A phenylalanine on a helix of the Fe/S biogenesis protein NfuA from Tautonia marks this site, with other hydrophobic residues and several carboxylates nearby. The target sequence may represent one domain of the protein, and the binder is a 90-residue minibinder. All structures and binding effects here are computed estimates that await experimental testing.

Target: MSQPDPCTSSGPGPDLRARIEEVLDQSVRPELRADGGDVELVGIDDDCIVQIRLSGACQGCSSAAIALTFQIEATVKDRIPEVRFLEPVP

Starting binder: SSSLEVIHRLIDLAKELAKEAGVDAEEALEALRKMLLKMRKYFVERGMEEEFKKRALVMVKRFMRKQFRAKGISEEVIKKVEEALEKILQ

This is the structural model for those sequences.
């Protein structure tokens, strides 16, 4: 599958952040918050690599936090194919 | 090269390049090394070592670009830094 156009020439469109926040709110945050954690959308670079920060019970760079980051990535990319991948930040 | 060697070579070169450019990034690059080591375990366990190497390169390049831009380093120098890092995987 080819990547969508919004990140190939000008970086992310102005609504990409809002679309990612919506996916996080609908499909990610409820489960994280039930376990005492949360996720912050930190930024989106020009290549549509998305920076997130996990907080609370799921924070840090433990193996579980890394695995969770890539599960969140799968959820986000399923809804928003132009997202290239997620990068955890400290 | 193993993914472990790739991490150490990327971080060690990034530290050398930052030092040559007068950019103080030593502590932040050590934090990035620790995060990459944890990510490596996740990817290697799943047979994704080659994908991990590509992600590690992107993450270190993005880190250096951000650090150098914050210090006003020219885009020409940043491009040379990124090219030097790319050679580690080539």
């Amino acid at each position: 599958m080819s990547q969508p156009d919004p990140c190939t020439s000008s970086g992310p469109g102005p609504d990409l952040r809002a679309r990612i926040e919506e996916v996080l709110d609908q499909s990610v945050r409820p489960e994280l918050r039930a376990d005492g954690g949360d996720v912050e959308l930190v930024g989106i670079d020009d290549d549509c690599i998305v920076q997130i920060r996990l907080s609370g019970a799921c924070q840090g760079c433990s193996s579980a936090a890394i695995a969770l980051t890539f599960q969140i990535e799968a959820t986000v990319k399923d809804r928003i194919p132009e997202v290239r991948f997620l990068e955890p930040v400290p | 090269s193993s993914s472990l060697e790739v991490i150490h070579r990327l971080i060690d070169l990034a530290k050398e390049l930052a030092k040559e450019a007068g950019v103080d990034a030593e502590e932040a690059l050590e934090a990035l090394r620790k995060m990459l080591l944890k990510m490596r375990k996740y990817f290697v366990e799943r047979g994704m070592e080659e994908e991990f190497k590509k992600r590690a390169l992107v993450m270190v390049k993005r880190f250096m670009r951000k650090q150098f831009r914050a210090k006003g380093i020219s885009e020409e120098v940043i491009k040379k830094v990124e090219e030097a890092l790319e050679k580690i995987l080539q």

Initially, the binder's second helix sets Lys38 against target Cys61, and Met39, Tyr42 and Phe43 against the target helix bearing Ile66, Ala67 and Phe70. On its third helix, Arg55 pairs with target Glu73, and Arg62 with target Asp45 and Glu87. Each step mutates the running best, beginning with this design.

Step 1 introduces p.Lys38Leu, and predicted affinity increases. Lysine meets only target Cys61, whereas leucine also reaches Ser62 and Ile66, and binder Met35 gains contact with target Val89 and Pro90. This uncharged patch may suit lysine poorly. The variant becomes the running best.

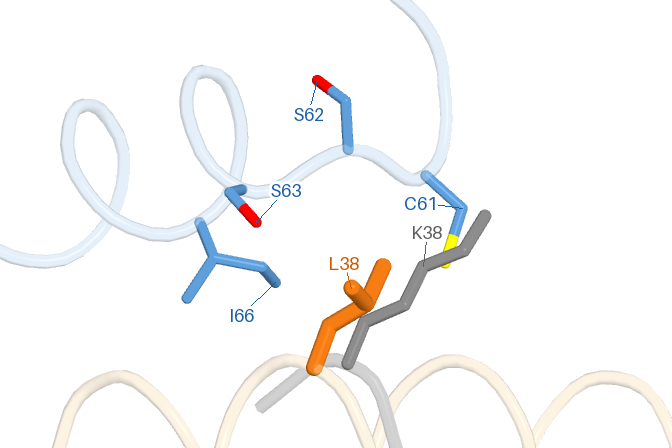
The p.Lys38Leu site beside target Cys61, Ser62 and Ile66, with the old side chain gray, the new one orange and target residues blue. Each close-up shows one of several predicted models, with close polar atoms joined by dashes; the text follows the consensus of the predictions, so the two can differ.

Step 2, p.Met59Lys, is predicted to be deleterious. Methionine on the third helix lies against target Glu87, and although lysine could in principle pair with that acid, no reliable complex emerges. The position probably needs nonpolar packing more than charge.

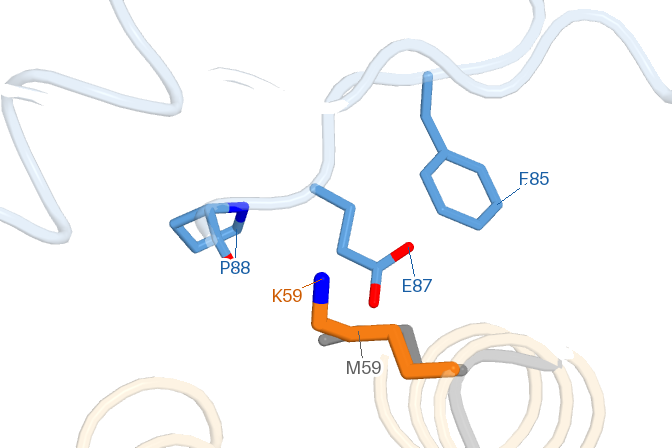
The p.Met59Lys variant overlaid on the earlier pose, near target Phe85 and Glu87.

In step 3, p.Leu38Pro/p.Tyr42Phe/p.Val58Ile/p.Arg62Trp weakens the modelled interaction and leaves the binding mode uncertain. Proline may distort the second helix, and tryptophan cannot reproduce the salt bridges to target Asp45 and Glu87. The milder changes, facing target Phe70 and Phe85, cannot be judged separately.

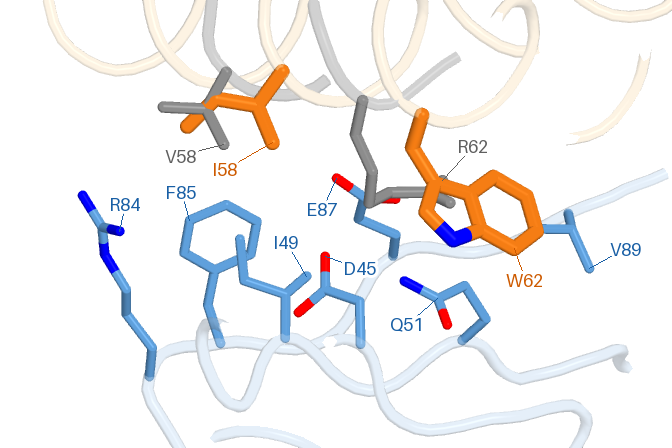
The p.Arg62Trp and p.Val58Ile sites with target Asp45, Ile49, Phe85 and Glu87.

Step 4 makes p.Met35Asn, and predicted affinity decreases. From the second helix, methionine spans target Cys61, Pro88, Val89 and Pro90. Short, polar asparagine presumably cannot fill that space, and the variant has no dependable pose.

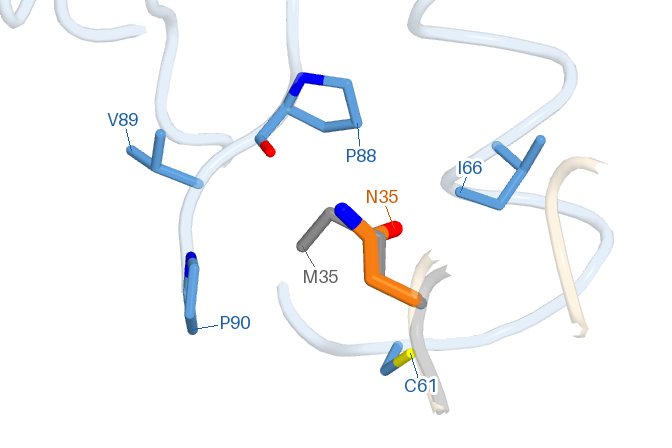
The p.Met35Asn variant on the earlier pose, beside target Cys61 and Pro88 to Pro90.

Step 5, p.Leu38Ile/p.Tyr42Trp/p.Arg62Gln/p.Arg65Met, is expected to give a weaker binder, with no trustworthy placement. Two positive charges disappear near target Asp45, while side chains facing target Ile66 change shape. Either could contribute.

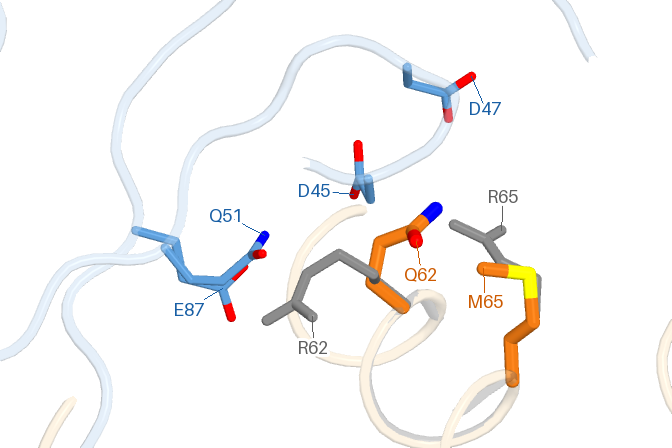
The p.Arg62Gln and p.Arg65Met sites on the earlier pose, near target Asp45, Asp47 and Glu87.

With p.Arg55Lys in step 6, predicted affinity falls sharply. Arginine forms a salt bridge with target Glu73 and rests on Phe85, whereas lysine yields no convincing complex. Since the charge is preserved, the reach and flat guanidinium group of arginine probably matter.

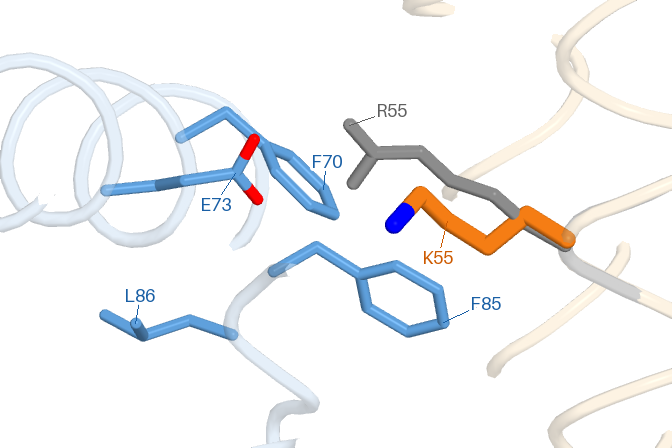
The p.Arg55Lys variant on the earlier pose, among target Phe70, Glu73 and Phe85.

Step 7 tests p.Arg62Glu, and the modelled interaction gets weaker. The salt bridges to target Asp45 and Glu87 give way to a carboxylate close to Asp45 and Asp47. Repulsion likely outweighs both new packing on target Ile49 and a new bridge from binder Lys66 to Asp45.

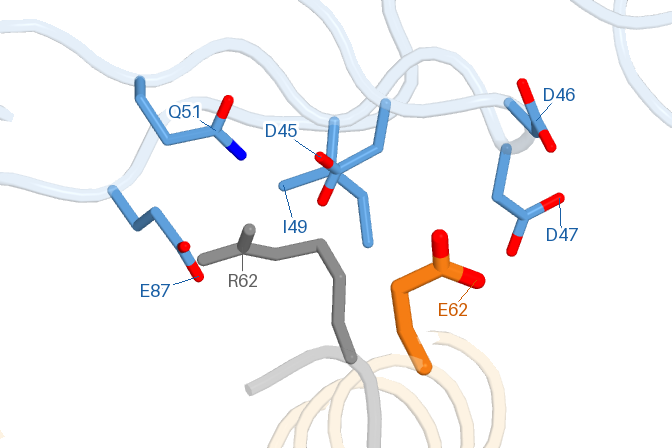
The p.Arg62Glu site facing target Asp45, Asp47, Ile49 and Glu87.

Step 8, p.Leu38Glu, is predicted to be neutral. Glutamate only grazes target Cys61, Ser62, Ser63 and Ile66, so close hydrophobic packing seems dispensable here. Because the target is acidic overall, the earlier gain may partly reflect removing lysine, though the contacts do not settle this. The running best keeps Leu38.

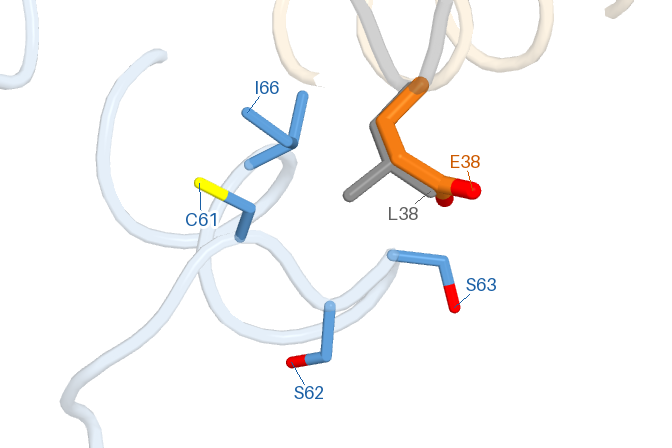
The p.Leu38Glu site beside target Cys61, Ser62, Ser63 and Ile66.

In step 9, p.Arg65Trp is predicted to be beneficial. Arginine on the third helix merely brushes target Asp45, and tryptophan makes no persistent target contact, so the interface does not explain the gain. The running best now carries Trp65.

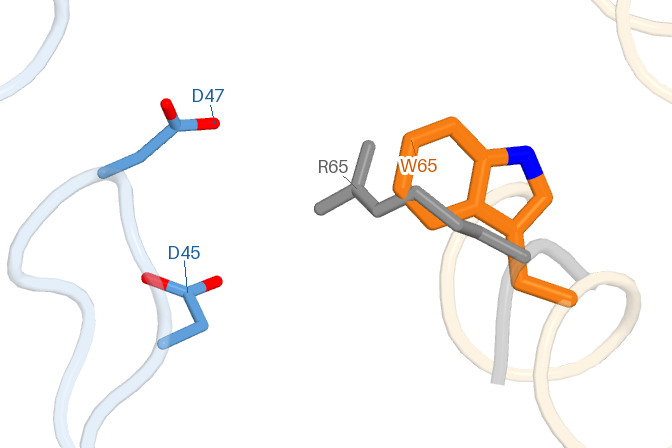
The p.Arg65Trp site with target Asp45 and Asp47.

Step 10 combines p.Leu38Phe/p.Arg55Met/p.Met59Ile/p.Arg62Gln, and the modelled interaction gets much weaker. No reliable pose remains. Removing the arginines that pair with target Glu73, Asp45 and Glu87 is a plausible cause, and it obscures any effect of the other two mutations.

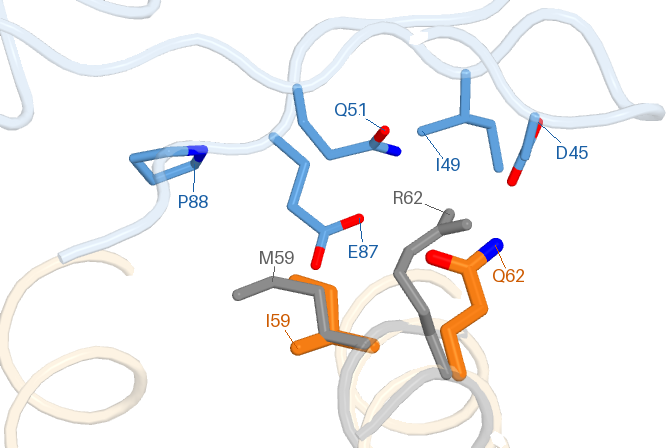
The p.Arg62Gln and p.Met59Ile sites on the earlier pose, near target Asp45, Gln51 and Glu87.

For step 11, p.Met35Phe/p.Met39Ile/p.Arg55Ile, predicted affinity decreases steeply. The binder docks differently, with Phe35 on target Ile66, Ile39 on Ser63 and Ile55 on Phe70. These contacts apparently cannot replace the bridge to target Glu73 and the methionine packing around Pro88.

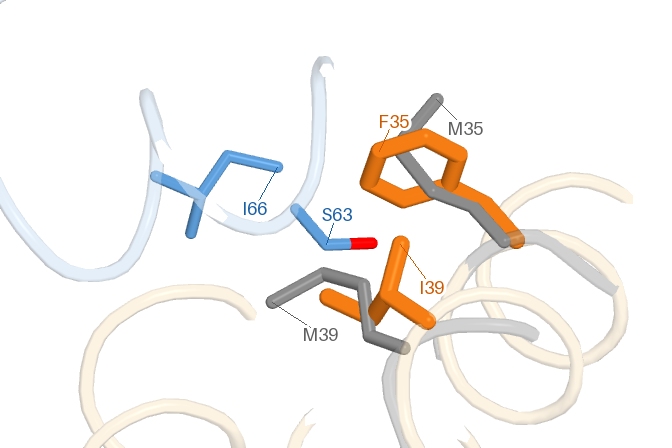
The p.Met35Phe and p.Met39Ile sites by target Ser63 and Ile66, with the old binder overlaid on the new pose.

Step 12, p.Lys34Met/p.Tyr42Phe/p.Arg55Lys, is predicted to be strongly deleterious, and the model cannot place the binder with confidence. Binder Lys34 only skims target Cys61, and phenylalanine keeps the ring that Tyr42 lays on the target helix. Lys55, already costly alone, could account for the result.

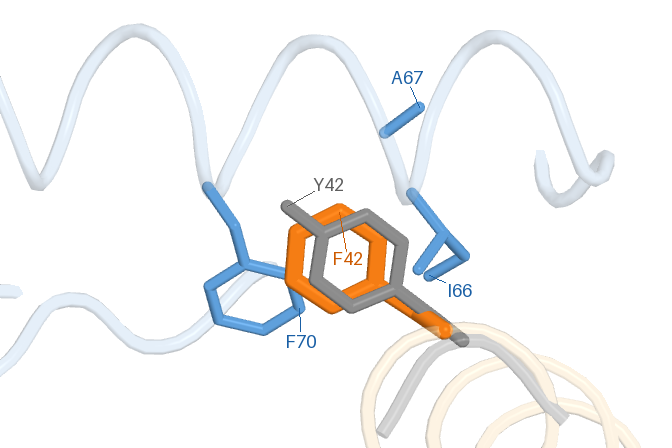
The p.Tyr42Phe site on the earlier pose, against target Ile66, Ala67 and Phe70.

Step 13 brings p.Tyr42Gln/p.Arg55Trp/p.Arg62Phe, which is expected to be a far weaker binder. Its pose is unresolved. The mutations remove a ring from the target's hydrophobic helix and put uncharged rings opposite its carboxylates, probably a poor match in both places.

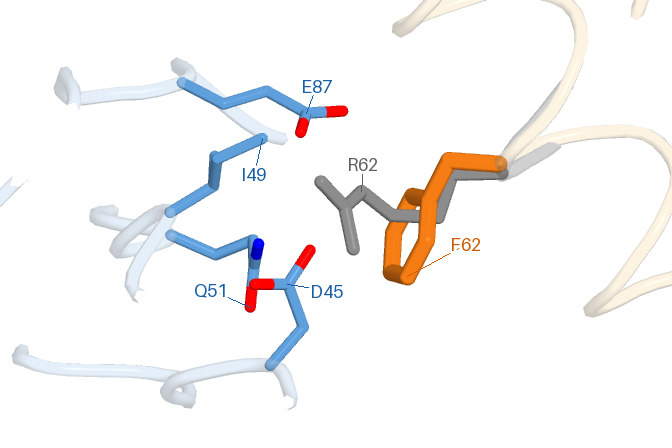
The p.Arg62Phe site on the earlier pose, near target Asp45, Gln51 and Glu87.

In step 14, p.Ala31Glu/p.Leu32Tyr/p.Lys34His/p.Phe43Met strengthens the modelled interaction. Along the second helix, Tyr32 hydrogen-bonds to target Glu87, where leucine had no steady contact, and Met43 takes over packing on target Phe70. Glu31 stays clear of the target, and His34 remains at the edge of Cys61. Binder Lys66 gains a bridge to target Asp45, while binder Met35 leaves Val89 and Pro90. No single mutation can be credited, and all four enter the running best.

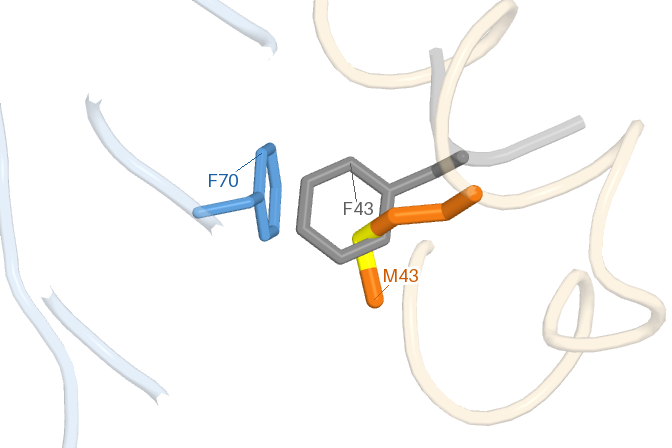
The p.Phe43Met site against target Phe70.

With step 15, p.Tyr32Lys/p.Met59Ile/p.Lys66Thr, predicted affinity increases. Lys32 turns the hydrogen bond with target Glu87 into a salt bridge, and Ile59 preserves packing on target Phe85 and Glu87. Thr66 gives up the bridge to target Asp45, while binder His34 now hydrogen-bonds to the backbone of target Cys61. The new ion pair may help, although it is not tested alone. This variant becomes the running best.

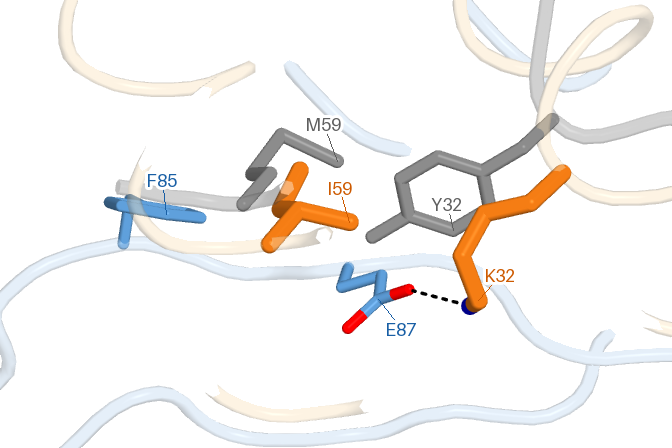
The p.Met59Ile and p.Tyr32Lys sites with target Phe85 and Glu87.

Step 16 applies p.Leu38Ile/p.Ile59Leu/p.Arg62Glu, and predicted affinity drops markedly. Glu62 again puts negative charge beside target Asp45 and Asp47. Leu59 trades target Phe85 for Ile49, and both binder Ile38 and His34 lose target Cys61. Repulsion probably compounds the disturbed packing.

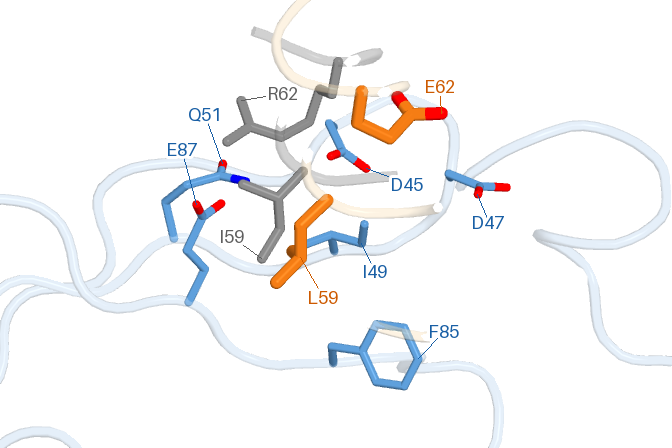
The p.Arg62Glu and p.Ile59Leu sites among target Asp45, Asp47, Ile49 and Phe85.

Step 17, p.Lys32Tyr/p.Met35Ile/p.Thr66Lys, is expected to produce a much weaker binder. Tyr32 now makes only glancing contact with target Glu87, and Lys66 does not recover its bridge to Asp45. Ile35 meets target Pro90 instead of Cys61, Glu87 and Pro88. Since Tyr32 and Lys66 were tolerated earlier, the branched Ile35 is a suspect, although it is not isolated.

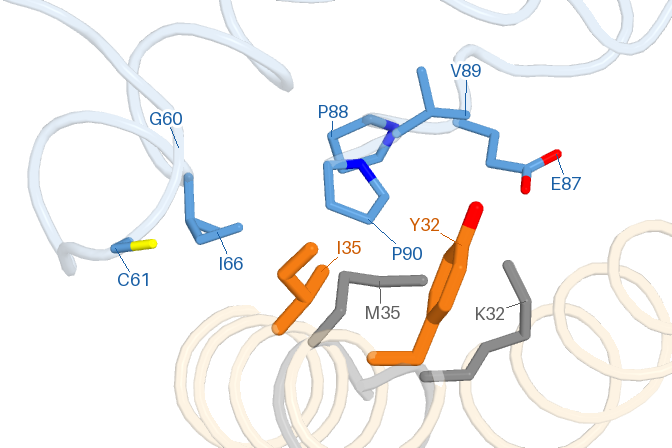
The p.Met35Ile and p.Lys32Tyr sites near target Cys61, Glu87, Pro88 and Pro90.

Step 18 reverts one position with p.Ile59Met, and the modelled interaction weakens. Both side chains contact target Phe85 and Glu87, so the contacts leave the difference unexplained. The less flexible isoleucine may fit better, and it stays in the running best.

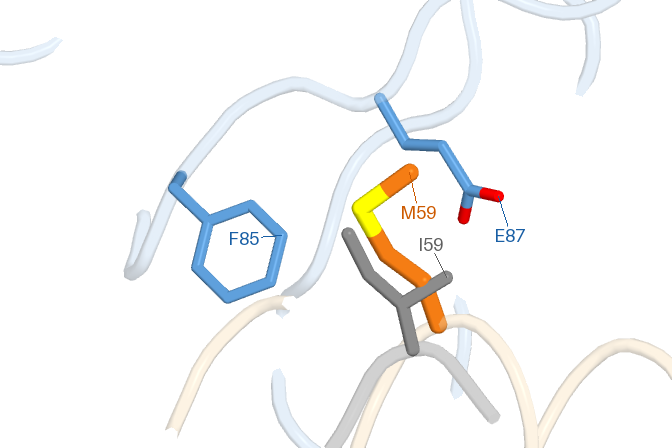
The p.Ile59Met site against target Phe85 and Glu87.

Step 19, p.Met35Ala/p.Leu38Tyr/p.Tyr42Gly/p.Met43Ala, is predicted to be highly deleterious, and no credible complex forms. The small residues strip away packing on target Cys61, Pro88, Ile66 and Phe70, which Tyr38 seemingly cannot restore. Glycine may also loosen the binder's helix.

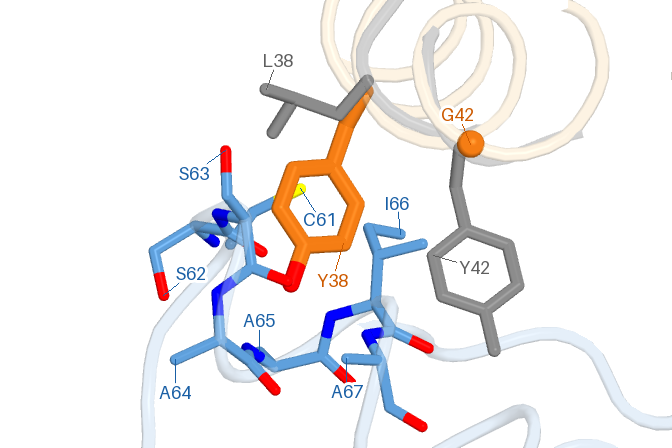
The p.Leu38Tyr and p.Tyr42Gly sites on the earlier pose, along target Cys61 to Ala67.

The best design overall comes from step 15 and differs from the start by p.Ala31Glu/p.Leu32Lys/p.Lys34His/p.Lys38Leu/p.Phe43Met/p.Met59Ile/p.Arg65Trp/p.Lys66Thr. Its interface is modelled with confidence, and it is expected to be a far stronger binder.

Final binder: SSSLEVIHRLIDLAKELAKEAGVDAEEALEEKRHMLLLMRKYMVERGMEEEFKKRALVIVKRFMWTQFRAKGISEEVIKKVEEALEKILQ

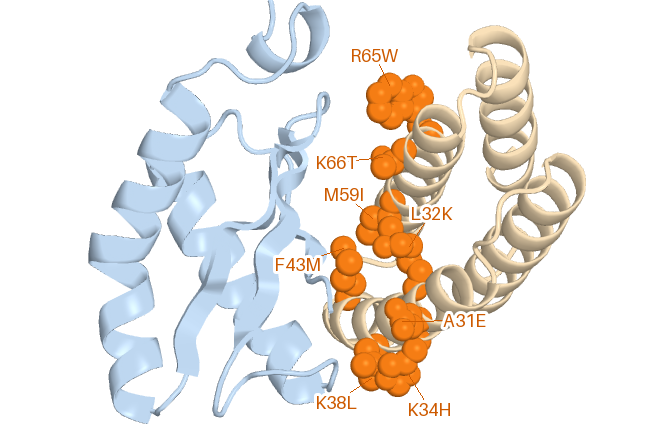
The final complex, with the target pale blue, the binder pale orange and side chains that differ from the start as orange spheres.

For this target, the predictions favor hydrophobic packing flanked by well-placed positive charges. Binder Met39, Tyr42 and Met43 cover target Phe70, with Tyr42 extending to Ile66 and Ala67, although these positions are never mutated singly. Binder position 35 favors long, flexible methionine between target Cys61 and Pro88, and position 59 favors isoleucine on Phe85 and Glu87. Position 38 accepts leucine or glutamate, with leucine preferred to lysine.

Among the polar contacts, the predictions favor arginine specifically at binder position 55, opposite target Glu73, and arginine at 62, opposite Asp45. Binder Lys32 at target Glu87 and His34 at the Cys61 backbone complete the interface, with less direct support. The changes to avoid are lysine at binder positions 55 or 59, an acid at 62, a short polar residue at 35, and wholesale trimming of the second helix's hydrophobic face.